Interviewer: The target is a diguanylate cyclase from Desulfofervidus auxilii: MAVLDPYRIEDGNKIQEQLINEVYELRRQVAELKKIVIEYKKLEEKLKYLSFHDSLTGLYNRNYFEEEMKRLNTTRKYPVGIIIIDIDNLKFVNDTFGHVKGDELIKYVANILSSIFRKEDVVARIGGDEFAVILPNVNEKIVQSLCKRIKDNCNRNNNPLKVSVSLGYDIQYGQYKDIKEVFKMADSRMYKDKNGKKWAGS

The starting design is an 80-residue minibinder: MPEPLSGLTPEEARERILRVAGRYLSAKRSGDGAELEAAREEFAPLYALYTPRQMLAVLEESPDADPDQLAFFRDHVERR

Here is the predicted structure of the unmutated complex.
Amino acid sequence: MAVLDPYRIEDGNKIQEQLINEVYELRRQVAELKKIVIEYKKLEEKLKYLSFHDSLTGLYNRNYFEEEMKRLNTTRKYPVGIIIIDIDNLKFVNDTFGHVKGDELIKYVANILSSIFRKEDVVARIGGDEFAVILPNVNEKIVQSLCKRIKDNCNRNNNPLKVSVSLGYDIQYGQYKDIKEVFKMADSRMYKDKNGKKWAGS
Amino acid sequence: MPEPLSGLTPEEARERILRVAGRYLSAKRSGDGAELEAAREEFAPLYALYTPRQMLAVLEESPDADPDQLAFFRDHVERR
């Protein structure tokens, strides 16, 4: 390639044209990189959402719930309530009416929970038929009222299939009761509620 | 059975559970998609009235319930 001489008029014009073309090419590359960055940010946001949310209901998932319990153990802010909720007879609904109907029932319960609890509350789906709620700064009277509202909304539902849930709660009042023990007690009380229906209804 | 909120006597409830469960299981075995959907539509109001445990209790007392009906409901009675 011949070396251009910027002191020749013809070479000066060629150098200027090469610089203009290089500026246009760099601008095209910058525009393309900007598009790639935007697409990468969208993907990153989706991956973060999927890592912490249940894809069926849009609620938080089990991973987020467990991380929040760990965080609460370190902050030691009391009282903290935990409610465990389980959909009654979901296996029967799935096996009899199909998984589409089972998924609709799960989403219906998730919507009830979302309508009852506030943004500062943690509402999660932690299992196929299980939900959990973390309630910061709550007393037993408030938790009992929320549990009643959950059952009342399930009983008044417009869903084509019967909506019934079992639930239990416990409250951490201080450091003498670990948050994992509060969860275990709430879960035990939920199973007691479920077993009461089995014997009372048979 | 408790006082029938549905207006069914215990005998009427038993007969309906037997018929609807039988229809559903027959449709499932045959693979007839239209009959299966029809059976499901009939089953939904029954599920609104009775839990699987209540239906199982009725079937266990009935001499007419076949082993397949009993097995289906026993598999779906919720446990801890």

Where do they meet?

Designer: Mainly along the target's helical stretch from K91 to F97, with N89 and K162 in loops alongside. The binder's F43, Y47, P52, M55, F72, F73 and H76 gather around the target's F92. All structures and binding outcomes here are computed, not measured.

Interviewer: What does F to Y at binder position 43 do?

Designer: F43 rests against the target's F92, T96 and F97. The mutant comes out far behind the start in the prediction, with no reliable pose. The added hydroxyl probably finds neither room nor a partner in this largely nonpolar spot.

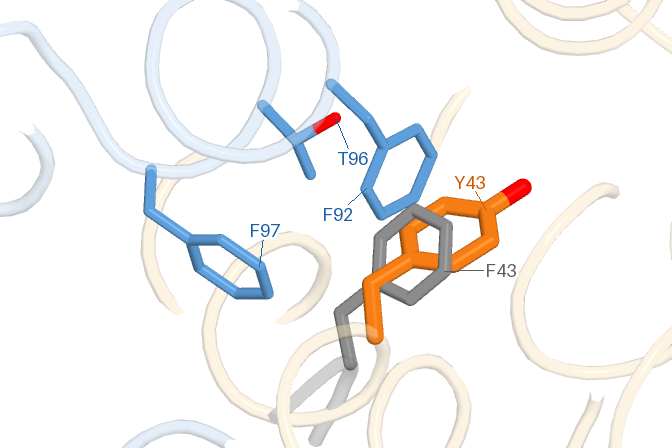
F to Y at position 43 near the target's F92, T96 and F97, with the old side chain gray, the new one orange and target residues blue. Here and below, any dashes link polar atoms that lie close in one sampled model; the text follows the consensus of the predictions, so the two can differ.

Interviewer: How about Y to I at position 24, R to F at 40 and M to F at 55?

Designer: Y24 hydrogen-bonds to the backbone of the target's D95 and leans on T96. R40 bonds to the T96 backbone and lies against F97, while M55 touches F92. The prediction puts this mutant far behind, without a dependable placement. Losing those hydrogen bonds could matter, but the blame cannot be divided.

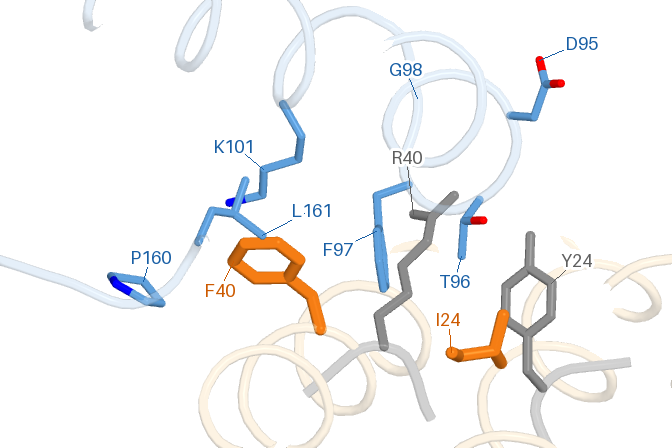
R to F at position 40 and Y to I at 24, with target residues including D95, T96 and F97.

Interviewer: And Y to F at position 50?

Designer: Y50 sits in a binder loop and has no consistent contact with the target. This mutant comes out ahead in the prediction and becomes the running best. F50 only grazes the target's K162, so the contacts don't explain the gain.

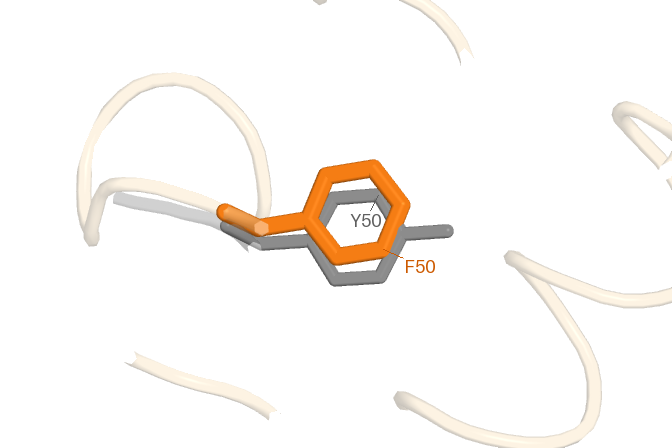
Y to F at position 50, with no target residue near enough to be drawn.

Interviewer: What about Y to F at position 24 with T to S at 51?

Designer: Y24 has its bond to the target's D95 backbone and its contact with T96; T51, in the loop, brushes K162. The pair moves ahead in the prediction, and both join the running best. F24 keeps the T96 contact, S51 still brushes K162, and the binder's H76 gains a hydrogen bond to K91. The tyrosine's bond seems dispensable, though neither mutation can be credited alone.

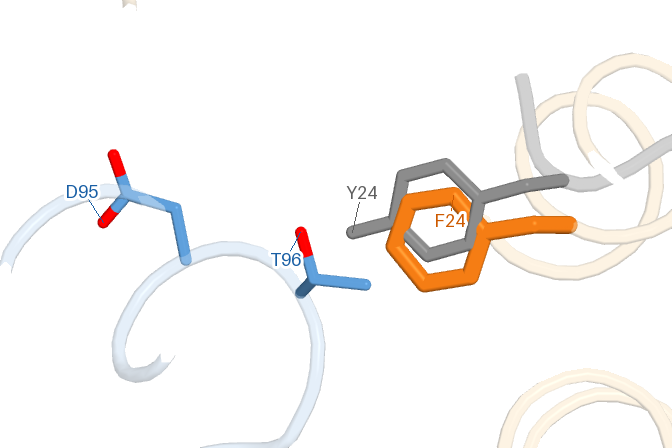
Y to F at position 24 beside the target's D95 and T96.

Interviewer: What happens with H to V at position 76?

Designer: H76, in the binder's fourth helix, hydrogen-bonds to the target's K91 and D95 and presses against both, as well as F92. The prediction comes out about level, so the running best keeps H76. Valine retains the packing without the bonds. The pose shifts: the binder's F72 reaches D95, while Y47 leaves F97 and M55 leaves F92. Gains and losses may roughly cancel.

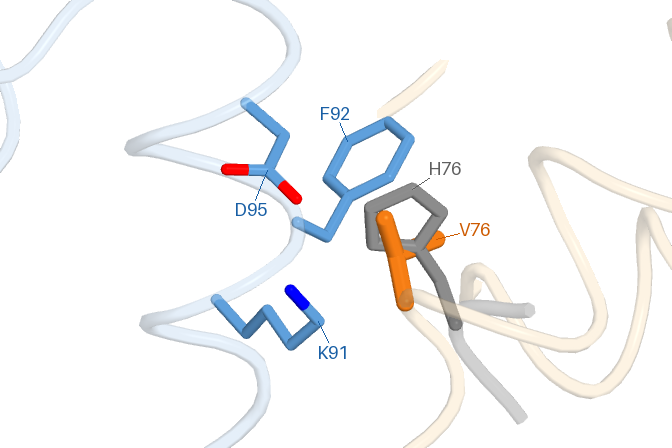
H to V at position 76 with the target's K91, F92 and D95.

Interviewer: Take R to V at position 53, M to E at 55 and D to E at 75.

Designer: R53 lies against the target's K198 and M55 against F92. D75 forms a salt bridge with K91 but sits near the similarly charged D95. Together they fall far behind in the prediction, and no convincing pose emerges. A carboxylate beside the F92 ring is a plausible cause, though it isn't isolated.

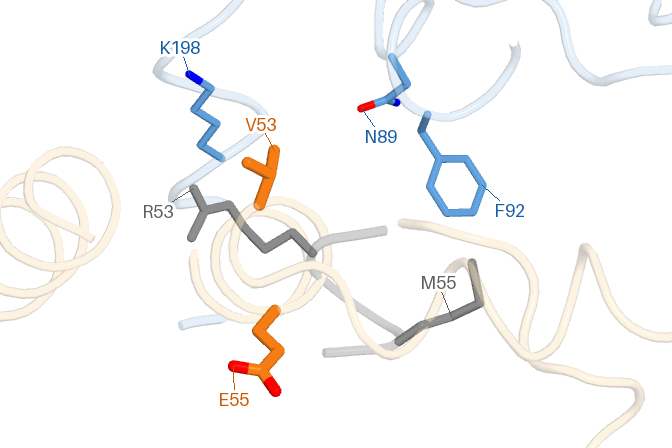
R to V at position 53 and M to E at 55, near the target's N89, F92 and K198.

Interviewer: How do F to M at position 24 and Y to H at 47 fare?

Designer: F24 touches the target's T96. Y47 spans F92, V93, F97 and K162, and its backbone hydrogen-bonds to K162. This mutant lands far behind in the prediction, its placement uncertain. A smaller, more polar histidine may cover that nonpolar patch poorly, but methionine could contribute too.

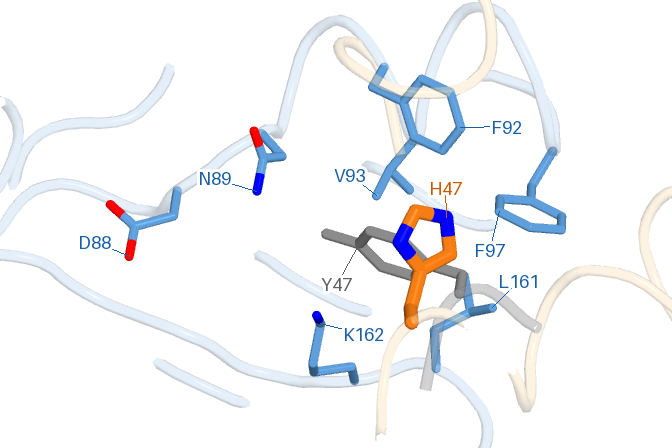
Y to H at position 47, with target residues including F92, V93, F97 and K162.

Interviewer: And F to Q at position 73 with D to E at 75?

Designer: F73 contacts the target's F92, and D75 pairs with K91, close to D95. In the prediction the mutant is far behind, with no trustworthy pose. Glutamine may weaken the nonpolar lining around F92, while glutamate keeps a negative charge near D95 on a longer arm. Either could be responsible.

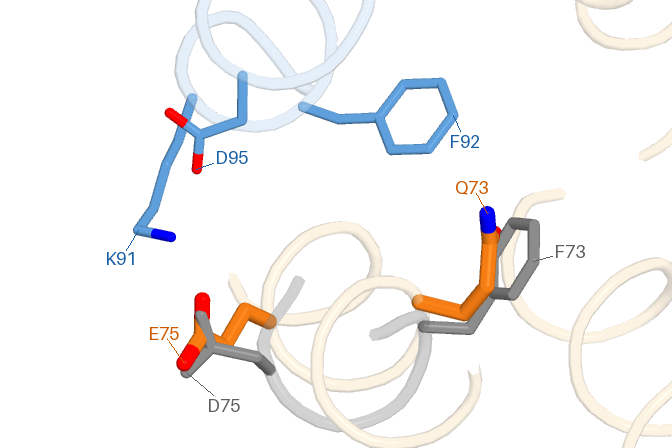
D to E at position 75 and F to Q at 73, beside the target's K91, F92 and D95.

Interviewer: What of F to Y at position 24 with S to A at 51?

Designer: F24 rests on the target's T96, and S51 lightly touches K162. The prediction leaves this pair far behind. Y24 hydrogen-bonds to the backbones of D95 and T96, but A51 has no lasting contact, and the bonds from the binder's Y47 to K162 and H76 to K91 disappear. Since earlier designs tolerate Y24, losing the hydroxyl at 51 may matter, though that is not tested alone.

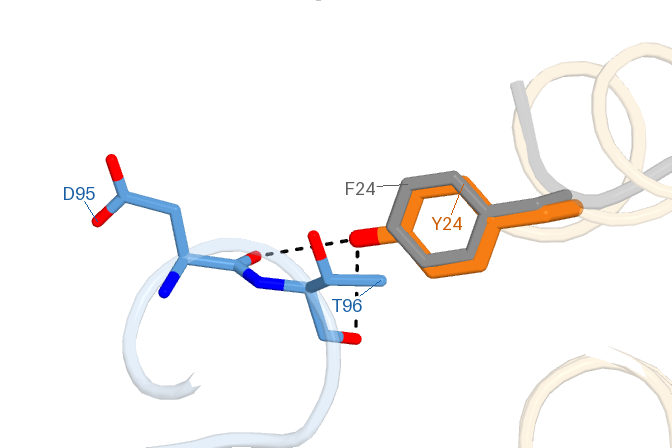
F to Y at position 24 next to the target's D95 and T96.

Interviewer: What does H to K at position 76 give?

Designer: H76 bonds to the target's K91 and D95 and touches F92. Lysine comes out far behind in the prediction, without a settled pose. Valine manages without those bonds, so the likelier trouble is a long, positively charged chain next to K91 and F92.

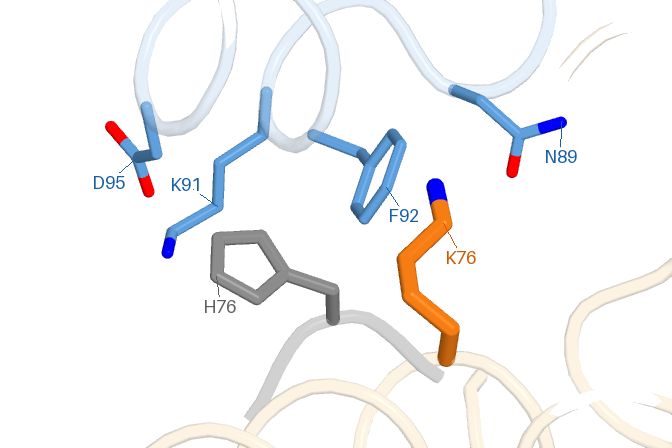
H to K at position 76 among the target's N89, K91, F92 and D95.

Interviewer: And R to F at position 40 alone?

Designer: R40 bonds to the target's T96 backbone and lies along F97. The mutant trails far behind in the prediction and cannot be placed reliably. Phenylalanine cannot donate a hydrogen bond to the backbone at this helix end, which may be why. This mutation could suffice to explain the earlier triple mutant containing it.

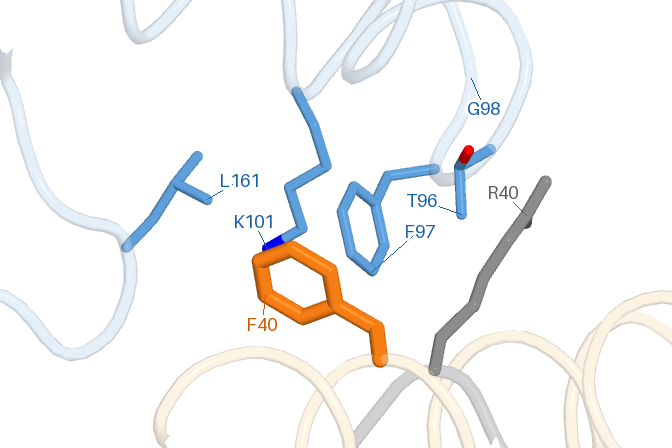
R to F at position 40, with target residues including T96, F97 and G98.

Interviewer: How about F to S at position 24 and A to Y at 48?

Designer: F24 covers the target's T96, and A48 just reaches K162. Predicted binding drops far behind, with no credible pose. Serine would give up nonpolar cover, and tyrosine may crowd the K162 loop; the effects can't be separated.

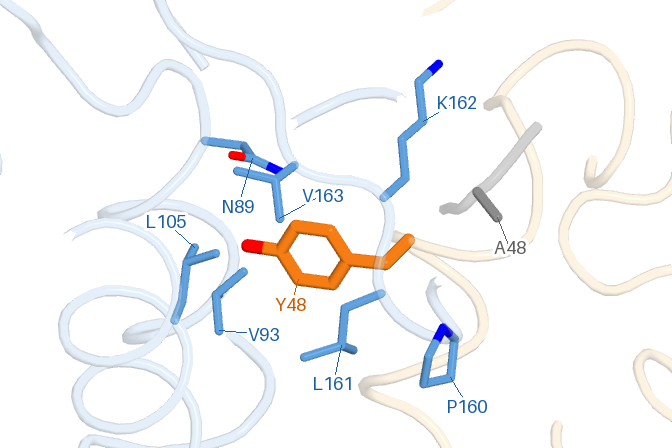
A to Y at position 48, with target residues including V93, L161 and K162.

Interviewer: What about P to A at position 45, D to N at 75 and H to V at 76?

Designer: P45 makes no regular target contact. D75 pairs with the target's K91 near D95, and H76 bonds to both. This mutant comes out ahead in the prediction, and all three enter the running best. N75 hydrogen-bonds to D95, V76 packs against K91, F92 and D95, and A45 stays clear of the target. Again Y47 leaves F97 and M55 leaves F92. Valine alone is level, so the gain may come from relieving repulsion with D95, from alanine steadying the binder's second helix, or from the combination.

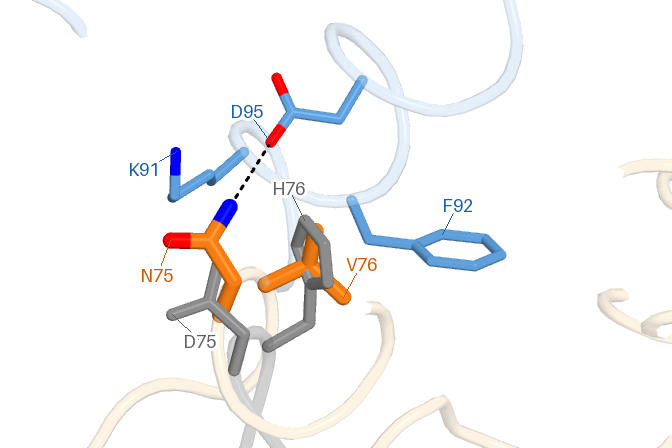
H to V at position 76 and D to N at 75, with the target's K91, F92 and D95.

Interviewer: Take R to V at position 40, V to E at 76 and E to S at 78.

Designer: R40 holds the target's T96 backbone, and V76 touches K91, F92 and D95. E78 forms a salt bridge with K194, near the acidic D86 and D129. The prediction places this mutant far behind, with no firm pose. It removes R40's bond and E78's bridge and brings negative charge toward D95, any of which might hurt.

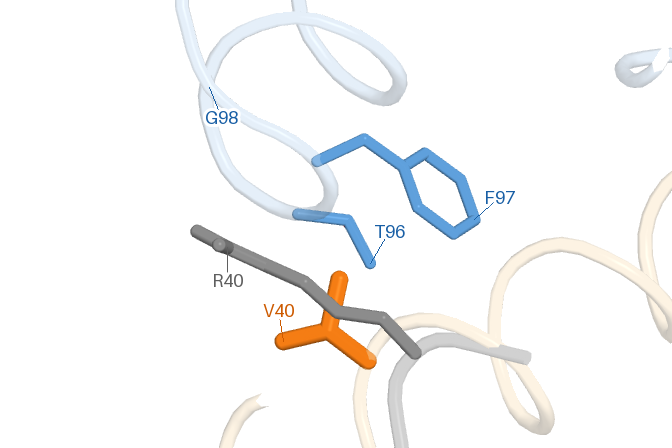
R to V at position 40 near the target's T96, F97 and G98.

Interviewer: And R to S at position 40, A to E at 48 and F to N at 73?

Designer: R40 contacts the target's T96 and F97, while A48 skims K162 and F73 now only skims F92. These come out far behind in the prediction, and the pose is uncertain. Serine is probably too short to replace arginine's bond, though the other mutations may share the blame.

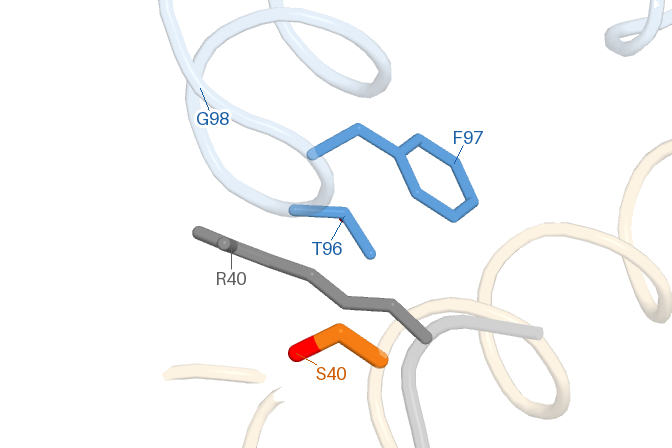
R to S at position 40 beside the target's T96, F97 and G98.

Interviewer: Which design is best overall?

Designer: The one carrying F24, A45, F50, S51, N75 and V76. It comes out far ahead of the start in the prediction, with a confidently modelled interface: MPEPLSGLTPEEARERILRVAGRFLSAKRSGDGAELEAAREEFAALYALFSPRQMLAVLEESPDADPDQLAFFRNVVERR

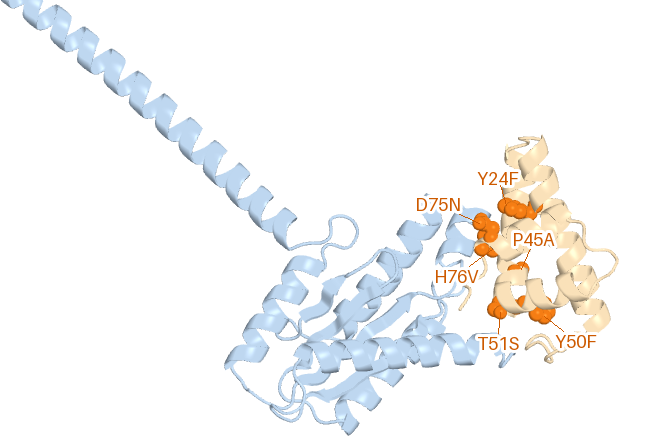
The final complex, with the target pale blue, the binder pale orange and side chains that differ from the start as orange spheres.

Interviewer: What does this target want from a binder?

Designer: The predictions favor nonpolar cover for the target's F92, V93, T96 and F97, supplied by the binder's F24, F43, A44, Y47, P52 and F72. Around it, they favor arginine at 40 for the T96 backbone, and neutral asparagine at 75 with compact valine at 76 facing D95. The best design also keeps R53 against K198 and E78 paired with K194, and its loop carries F50 and S51.

The clearest things to avoid are tyrosine at 43, phenylalanine at 40 and lysine at 76. Evidence from combined mutations also argues, less firmly, against polar replacements around F92, glutamate near D95, larger residues at 48 and losing the hydroxyl at 51.